Scientist: A tyrosine beside a run of acidic residues marks this site on Immunity protein 22 from Streptococcus.

The target's sequence is: METENTVSIWIGNFADQSQLDHYLQIHYDEDGEAVPSQFLIENGIDLDDIDDDWLEAQLYDRNHSNLEQMLKGASYEQTILRNLIGEGINAVIPQSNTIILLYNYDCSSNKKVTDNTRFVGTVSYKEA

The starting minibinder, 72 residues long, is: DQEEISLTKQRMQNYQGRFARFMRQLEEILSKGDKISEKTRQKALDMIAEKRGKYAEKVARFLERIEELKNQ

The two are predicted to dock like this:
Amino acid sequence: METENTVSIWIGNFADQSQLDHYLQIHYDEDGEAVPSQFLIENGIDLDDIDDDWLEAQLYDRNHSNLEQMLKGASYEQTILRNLIGEGINAVIPQSNTIILLYNYDCSSNKKVTDNTRFVGTVSYKEA
Amino acid sequence: DQEEISLTKQRMQNYQGRFARFMRQLEEILSKGDKISEKTRQKALDMIAEKRGKYAEKVARFLERIEELKNQ
């Protein structure tokens, strides 16, 4: 659900940037209509509810086990981490080399397929 | 700090790559000439114009973030 000032967060494991790019890729057909990525399909996200500019993703060259490390360099990283902890989300995570952030969308209530990524949570990225 | 700058640059480059793929797809549609309807052509042109504006703003925000990190 499109929700201003929130960010939805996923972690995952991808072998390389090409595999992550394919997972996230939105295509455009001959009529100019957007075709959803596998990421959007798996997470039940309607293309009409998001802007591709709201998506940030990072593949790291090694695995990390802590959300603080995974959020380094993300927009609003300190606020996001604080709010995740405030929601009771454990900063210690399974070993992951990938983080995906989708701003201004709340994915908490969506039915999700967890074949490629694990939803961490949705929190505010802004101070009140 | 230097690692954080490097990661921010990588995120910017990833975004620029997604923009380049968007542009390539829309330019391919436009390259078909008379094989597409005028409605489809105008839709593609409108999407490009909107995306170029958003791209400029987001790259500027990345560059601003990088400068902030350099001054910490």

Colleague: All the structures and binding outcomes we discuss are computed, and none is measured.

Scientist: The first trial is p.Glu4Arg/p.Ile29Leu, in the binder's first helix. Glu4 sits near the like-charged target Glu77, and Ile29 grazes the target around Glu30. In which direction does this push binding?

Colleague: Sharply upward, in the prediction, so it becomes the baseline, the design we build on. Arg4 forms a salt bridge with target Glu77, and Leu29 rests against target Glu30. Turning repulsion into attraction probably helps, though neither mutation is tested alone.

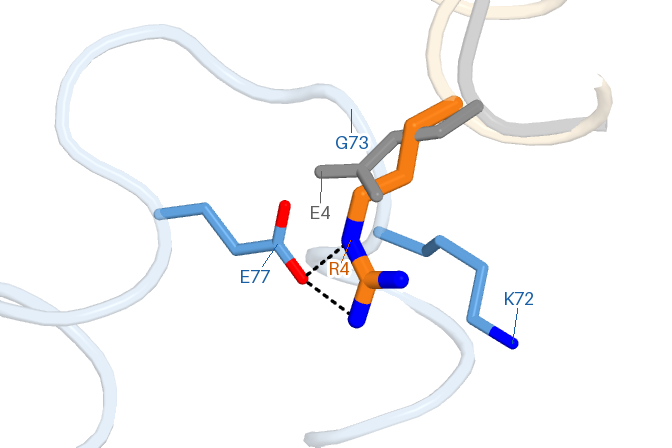
Binder p.Glu4Arg beside target Lys72 and Glu77, with the old side chain gray, the new one orange and target residues blue. Dashes in these pictures mark polar contacts in a single prediction; a bond that most other predictions lack is treated as absent in the text.

Scientist: In p.Arg18Met/p.Thr40Ile, Arg18 pairs with target Asp52 and hydrogen-bonds to the target's Leu55 backbone, while Thr40, in the second helix, touches target Asp31. Does this variant outperform the baseline?

Colleague: No, it is predicted to underperform badly. Met18 loses both polar contacts, while Ile40 still touches target Asp31. Either hydrophobic replacement might suit this acidic surface poorly.

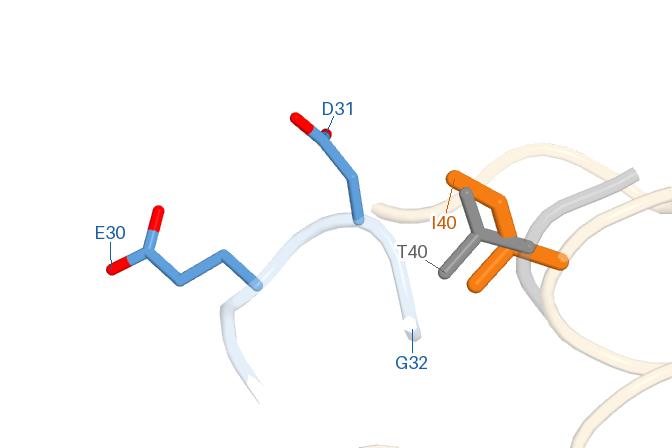
Binder p.Thr40Ile with target Glu30, Asp31 and Gly32.

Scientist: With p.Arg18Met/p.Arg52Lys, the same arginine changes alongside binder Arg52, which has no lasting target contact. Is that neutral for binding?

Colleague: Yes, neutral as modelled, although Met18 only brushes target Asp52 and Leu55. Arg18 therefore seems dispensable, which casts suspicion on Ile40 in the previous trial, though its contacts don't explain that drop.

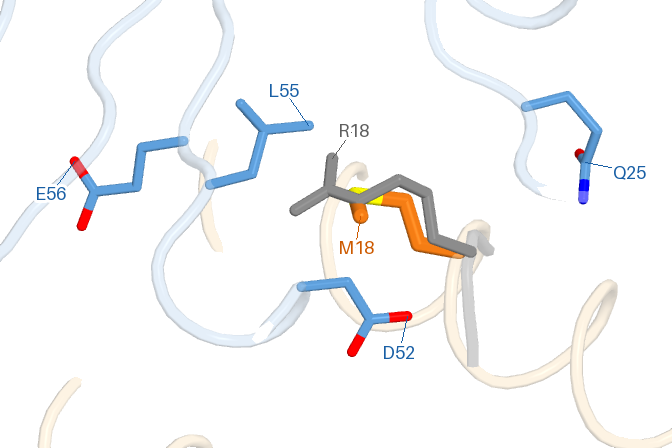
Binder p.Arg18Met with target Asp52 and Leu55.

Scientist: Take p.Phe22Met/p.Met47Ile. Both original residues lie against target Tyr28, and Met47 also meets target Gly32. Predict which way affinity shifts.

Colleague: Neither way; it is likely unchanged. Met22 adds contact with target Asp52, and Ile47 loses target Gly32. Both still cover the tyrosine, which may be enough.

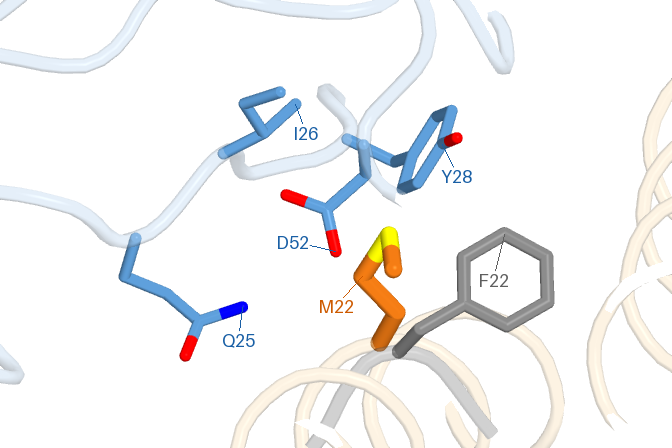
Binder p.Phe22Met with target Tyr28 and Asp52.

Scientist: In p.Phe22Leu/p.Leu29His, the old side chains touch target Tyr28 and Glu30, respectively. If built, would it beat the baseline?

Colleague: Probably not; it is expected to fall short. Leu22 still touches target Tyr28, and His29 hydrogen-bonds to the target backbone at Tyr28 and Asp29. However, binder Gln25 loses a backbone bond and binder Arg18 its salt bridge. The smaller residue at 22 may fit less well, but the cause isn't isolated.

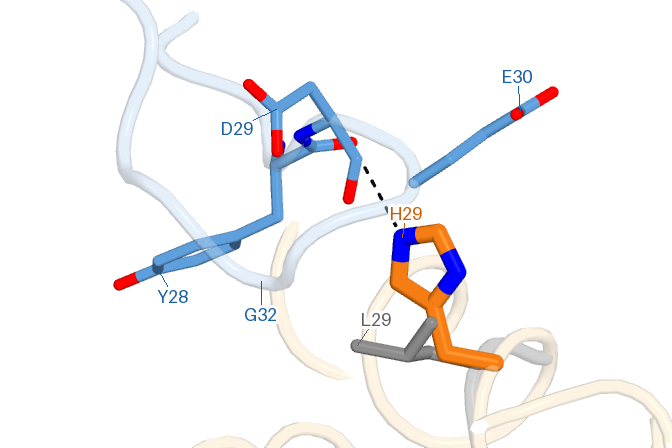
Binder p.Leu29His with target Tyr28, Asp29 and Glu30.

Scientist: Is p.Arg21Glu/p.Lys51Ser harmful or helpful to the complex? Arg21 forms a salt bridge with target Asp21, as Lys51 does with target Asp52 and Asp53.

Colleague: Neither; the prediction is roughly neutral. Glu21 merely touches target Gln25, and Ser51 has no stable partner. Those salt bridges apparently contribute little, perhaps because water competes for exposed charges.

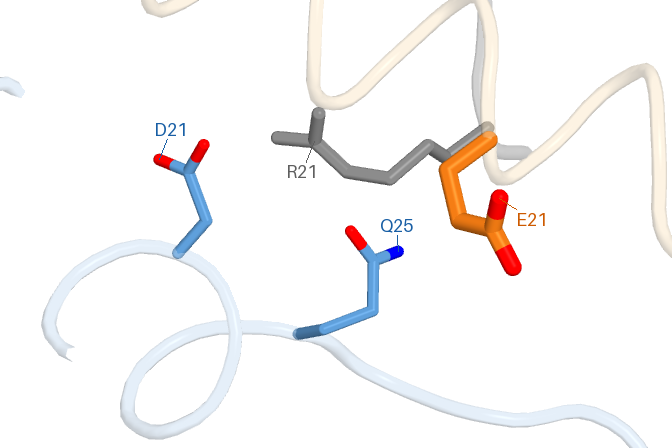
Binder p.Arg21Glu with target Asp21 and Gln25.

Scientist: Consider p.Phe22Val/p.Gln25Tyr. Phe22 lies on target Tyr28, and binder Gln25 hydrogen-bonds to the target backbone at Ile26 and Tyr28. Which way does binding move?

Colleague: Downward, as computed. Val22 keeps touching the tyrosine, while Tyr25 trades both backbone bonds for one to target His27. A poorer fit along that stretch of backbone, a smaller side chain at 22, or both could be responsible.

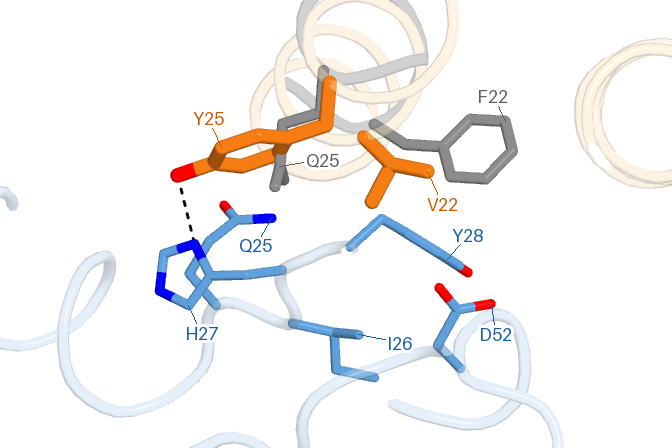
Binder p.Phe22Val/p.Gln25Tyr with target Ile26, His27 and Tyr28.

Scientist: With p.Gln25Asp/p.Lys51Tyr, that backbone-binding glutamine changes, as does the lysine paired with target Asp52 and Asp53. Is it correct to say this outperforms the baseline?

Colleague: No, predicted binding is far weaker. Asp25 bonds to target His27 instead of the backbone, Tyr51 finds no regular partner, and binder Tyr15 loses its hydrogen bond to target Asp53. Losing Lys51 is tolerated in another pairing, so I suspect the added negative charge or the tyrosine's bulk.

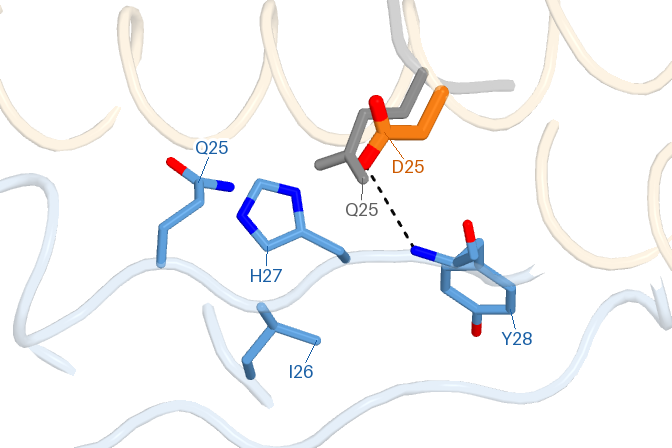
Binder p.Gln25Asp with target Ile26, His27 and Tyr28.

Scientist: In p.Leu26His/p.Lys43Glu, Leu26 touches target Tyr28 and Lys43 pairs with target Glu33. Is this a neutral change?

Colleague: Yes, by the prediction. His26 keeps the tyrosine contact, while Glu43 faces a like charge in target Glu33. New backbone bonds from binder Arg61 and Arg65 may compensate, or that salt bridge may matter little.

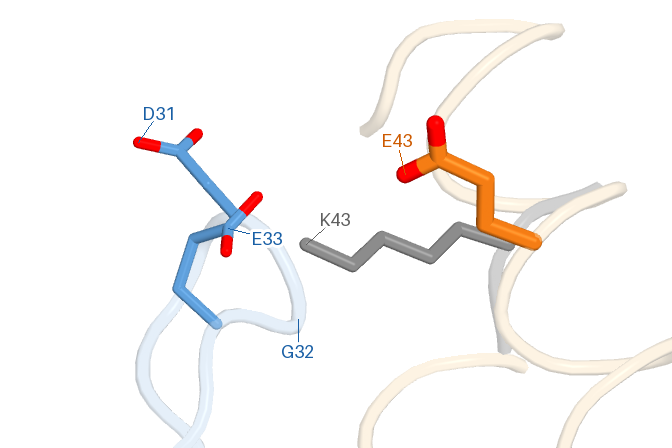
Binder p.Lys43Glu with target Gly32 and Glu33.

Scientist: Now p.Arg11Tyr/p.Lys58Arg. Arg11 lies against target Gln58, Gly73 and Ala74, hydrogen-bonding to target Tyr60 and nearby backbone. Lys58 bonds to the target's Asp53 backbone and pairs with its Glu56. Predict the shift in affinity.

Colleague: Upward; affinity is expected to rise, and both mutations join the baseline. Tyr11 gives up the hydrogen bonds but extends its packing to target Glu56, Ala57 and Leu101. Arg58 keeps the lysine's bonds and also leans on target Trp54. Broader packing at either position could explain the gain.

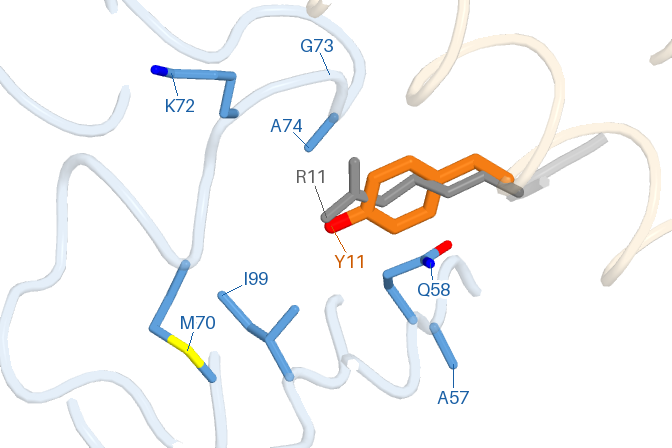
Binder p.Arg11Tyr with target Ala57, Gln58, Gly73 and Ala74.

Scientist: In p.Gln10Ser/p.Gln25Ser, the glutamines bond to target Gln58 and to the target's Ile26 and Tyr28 backbone, respectively. Assuming it were built, would it beat the baseline?

Colleague: Probably not; they are modelled as even. Ser10 keeps its hydrogen bond, while Ser25 only touches target His27. So those backbone bonds seem optional, and what replaces the glutamine may matter more than their loss.

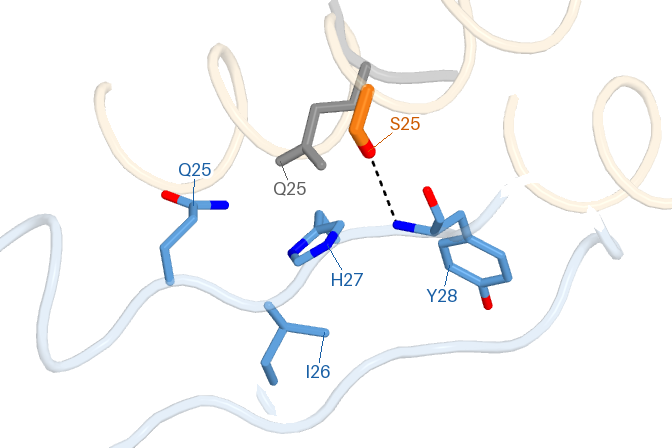
Binder p.Gln25Ser with target Ile26, His27 and Tyr28.

Scientist: Is p.Tyr15Asn/p.Gln25Tyr harmful or helpful? Tyr15 both rests on and hydrogen-bonds to target Asp53, and binder Gln25 holds its two backbone bonds.

Colleague: Harmful, the prediction says. Asn15 bonds to the target's Asp53 backbone without the ring's packing, and Tyr25 lies against target Gln25 and His27. Both variants with Tyr25 fall behind, suggesting that bulk is unwelcome there, though each carries another mutation.

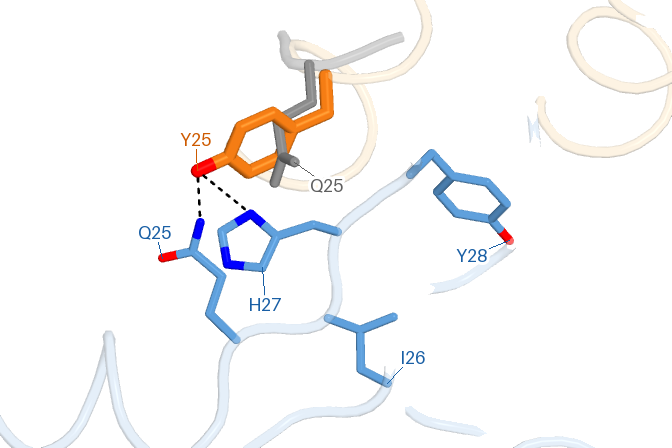
Binder p.Gln25Tyr with target Gln25 and His27.

Scientist: Take p.Lys32Trp/p.Arg58Leu. Lys32 hardly reaches target Glu30, while Arg58 engages target Asp53, Trp54 and Glu56. In which direction does this push binding?

Colleague: Downward, as modelled. Trp32 settles against target Glu30. Leu58 still touches target Asp53 but loses the backbone bond, salt bridge and tryptophan contact. Those losses are the likelier cause, although Trp32 may contribute.

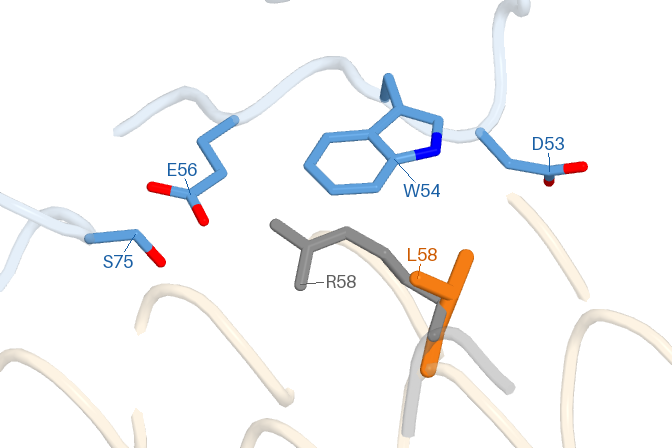
Binder p.Arg58Leu with target Asp53, Trp54 and Glu56.

Scientist: In p.Leu26Met/p.Arg61Leu, Leu26 touches target Tyr28, while Arg61 lies on target Trp54 and hydrogen-bonds to target Tyr76. Does this outperform the baseline?

Colleague: Yes, it is predicted to bind better, and both mutations carry forward. Met26 and Leu61 keep packing against target Tyr28 and Trp54, respectively, though the hydrogen bond goes. Leucine may be cheaper to bury than arginine, and flexible methionine may fit more snugly, but the contacts don't settle it.

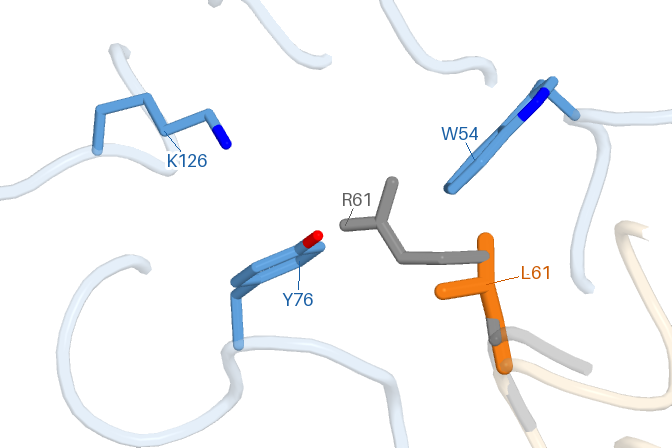
Binder p.Arg61Leu with target Trp54 and Tyr76.

Scientist: Is p.Leu7Val/p.Met47Gln neutral for binding? Leu7 sits against target Tyr60 and Lys72, and Met47 against target Tyr28 and Gly32.

Colleague: Yes, computed binding is about the same. Val7 touches target Gln58, Tyr60 and Gly73. Gln47 stays on target Tyr28 and bonds to the target's Gly32 backbone. Each keeps its aromatic partner, which may explain the tolerance.

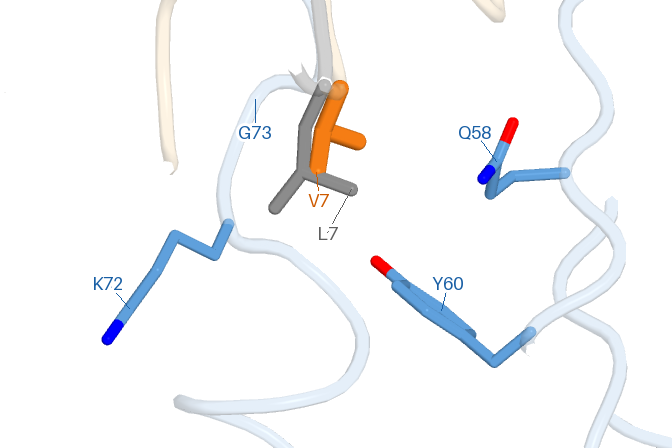
Binder p.Leu7Val with target Gln58, Tyr60, Lys72 and Gly73.

Scientist: Consider p.Tyr11Arg/p.Phe62Arg. Tyr11 lies between the target's Glu56 to Gln58 strand and its loop at Gly73 and Ala74, and Phe62 touches target Glu56. Predict which way affinity goes.

Colleague: Downward; a large drop is expected. Arg11 forms a salt bridge with target Glu56, binder Arg58 loses its own, and Arg62 scarcely reaches the target. Removing two rings and crowding in positive charges could both hurt, so neither mutation takes the blame alone.

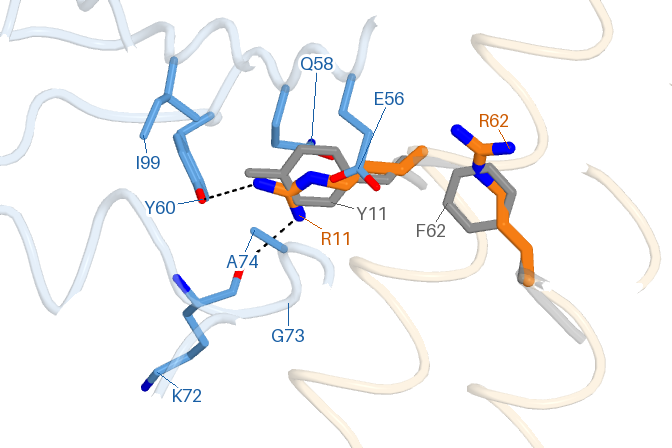
Binder p.Tyr11Arg/p.Phe62Arg with target Glu56, Gln58 and Tyr60.

Scientist: In p.Glu28Ala/p.Thr40Val, binder Glu28 has no persistent target contact, and Thr40 touches target Asp31. If built, would it beat the baseline?

Colleague: Probably not; predicted binding is even. Ala28 stays out of contact, and Val40 still meets target Asp31. Valine is about threonine's size, so any trouble with isoleucine here more likely reflects bulk than the missing hydroxyl.

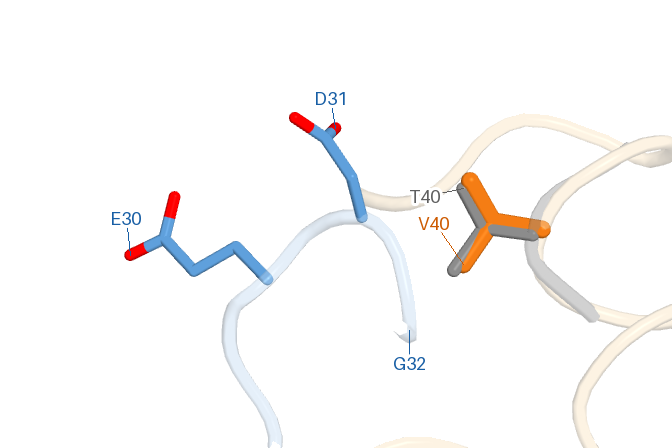
Binder p.Thr40Val with target Glu30, Asp31 and Gly32.

Scientist: Is p.Tyr11Trp/p.Asn14Glu harmful or helpful? Tyr11 sits between the target's strand and loop, and Asn14 hydrogen-bonds to the target's Gln17, Gln58 and Ala57 backbone.

Colleague: Neither; it is modelled as roughly neutral. Trp11 additionally reaches target Ile99 and Leu101 and bonds to the target's Lys72 backbone. Glu14 loses the asparagine's bonds and sits near the like-charged target Asp21. A gain may cancel a loss, or both effects may be small.

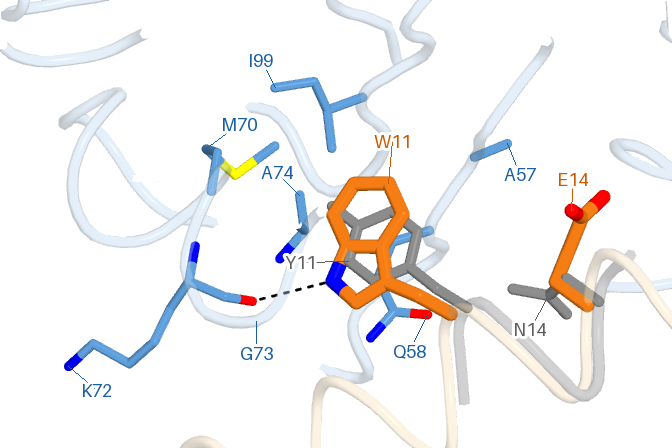
Binder p.Tyr11Trp/p.Asn14Glu with target Ala57, Gln58, Lys72 and Ile99.

Scientist: Which design comes out best overall?

Colleague: The one carrying p.Glu4Arg/p.Arg11Tyr/p.Leu26Met/p.Ile29Leu/p.Lys58Arg/p.Arg61Leu. It is predicted to bind far better than the start, with a confidently modelled interface.

Its sequence is: DQERISLTKQYMQNYQGRFARFMRQMEELLSKGDKISEKTRQKALDMIAEKRGKYAERVALFLERIEELKNQ

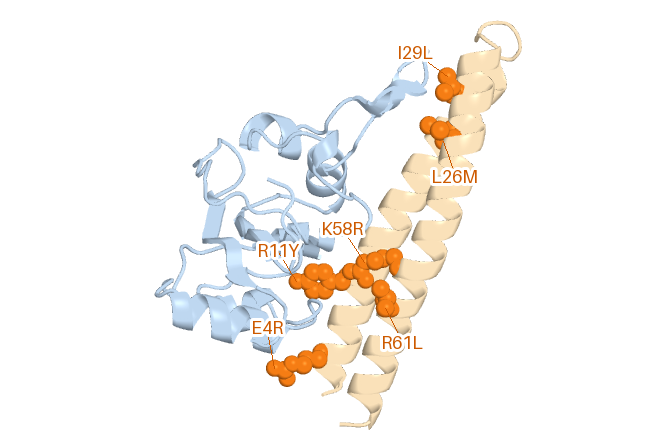
The final complex, with the target pale blue, the binder pale orange and side chains that differ from the start as orange spheres.

Scientist: So what does this target want from a binder?

Colleague: The predictions favor well-placed positive charges combined with close packing, though paired mutations leave individual roles inferred. They favor arginine at binder position 4, facing target Glu77, and at 58, facing target Glu56 and Trp54. They also favor an aromatic ring at 11, between the target's strand and loop, leucine at 61 on target Trp54, and keeping binder Tyr15 and Phe62.

Around target Tyr28, they favor phenylalanine or methionine at binder position 22, methionine at 26 and leucine at 29, with glutamine or serine at 25 and threonine or valine at 40. The salt bridges from binder positions 18, 21, 43 and 51 look replaceable.

The binder changes to avoid, as predicted, are an acid at 4, tyrosine or aspartate at 25, smaller branched residues at 22, isoleucine at 40, leucine at 58, and arginines replacing the rings at 11 and 62.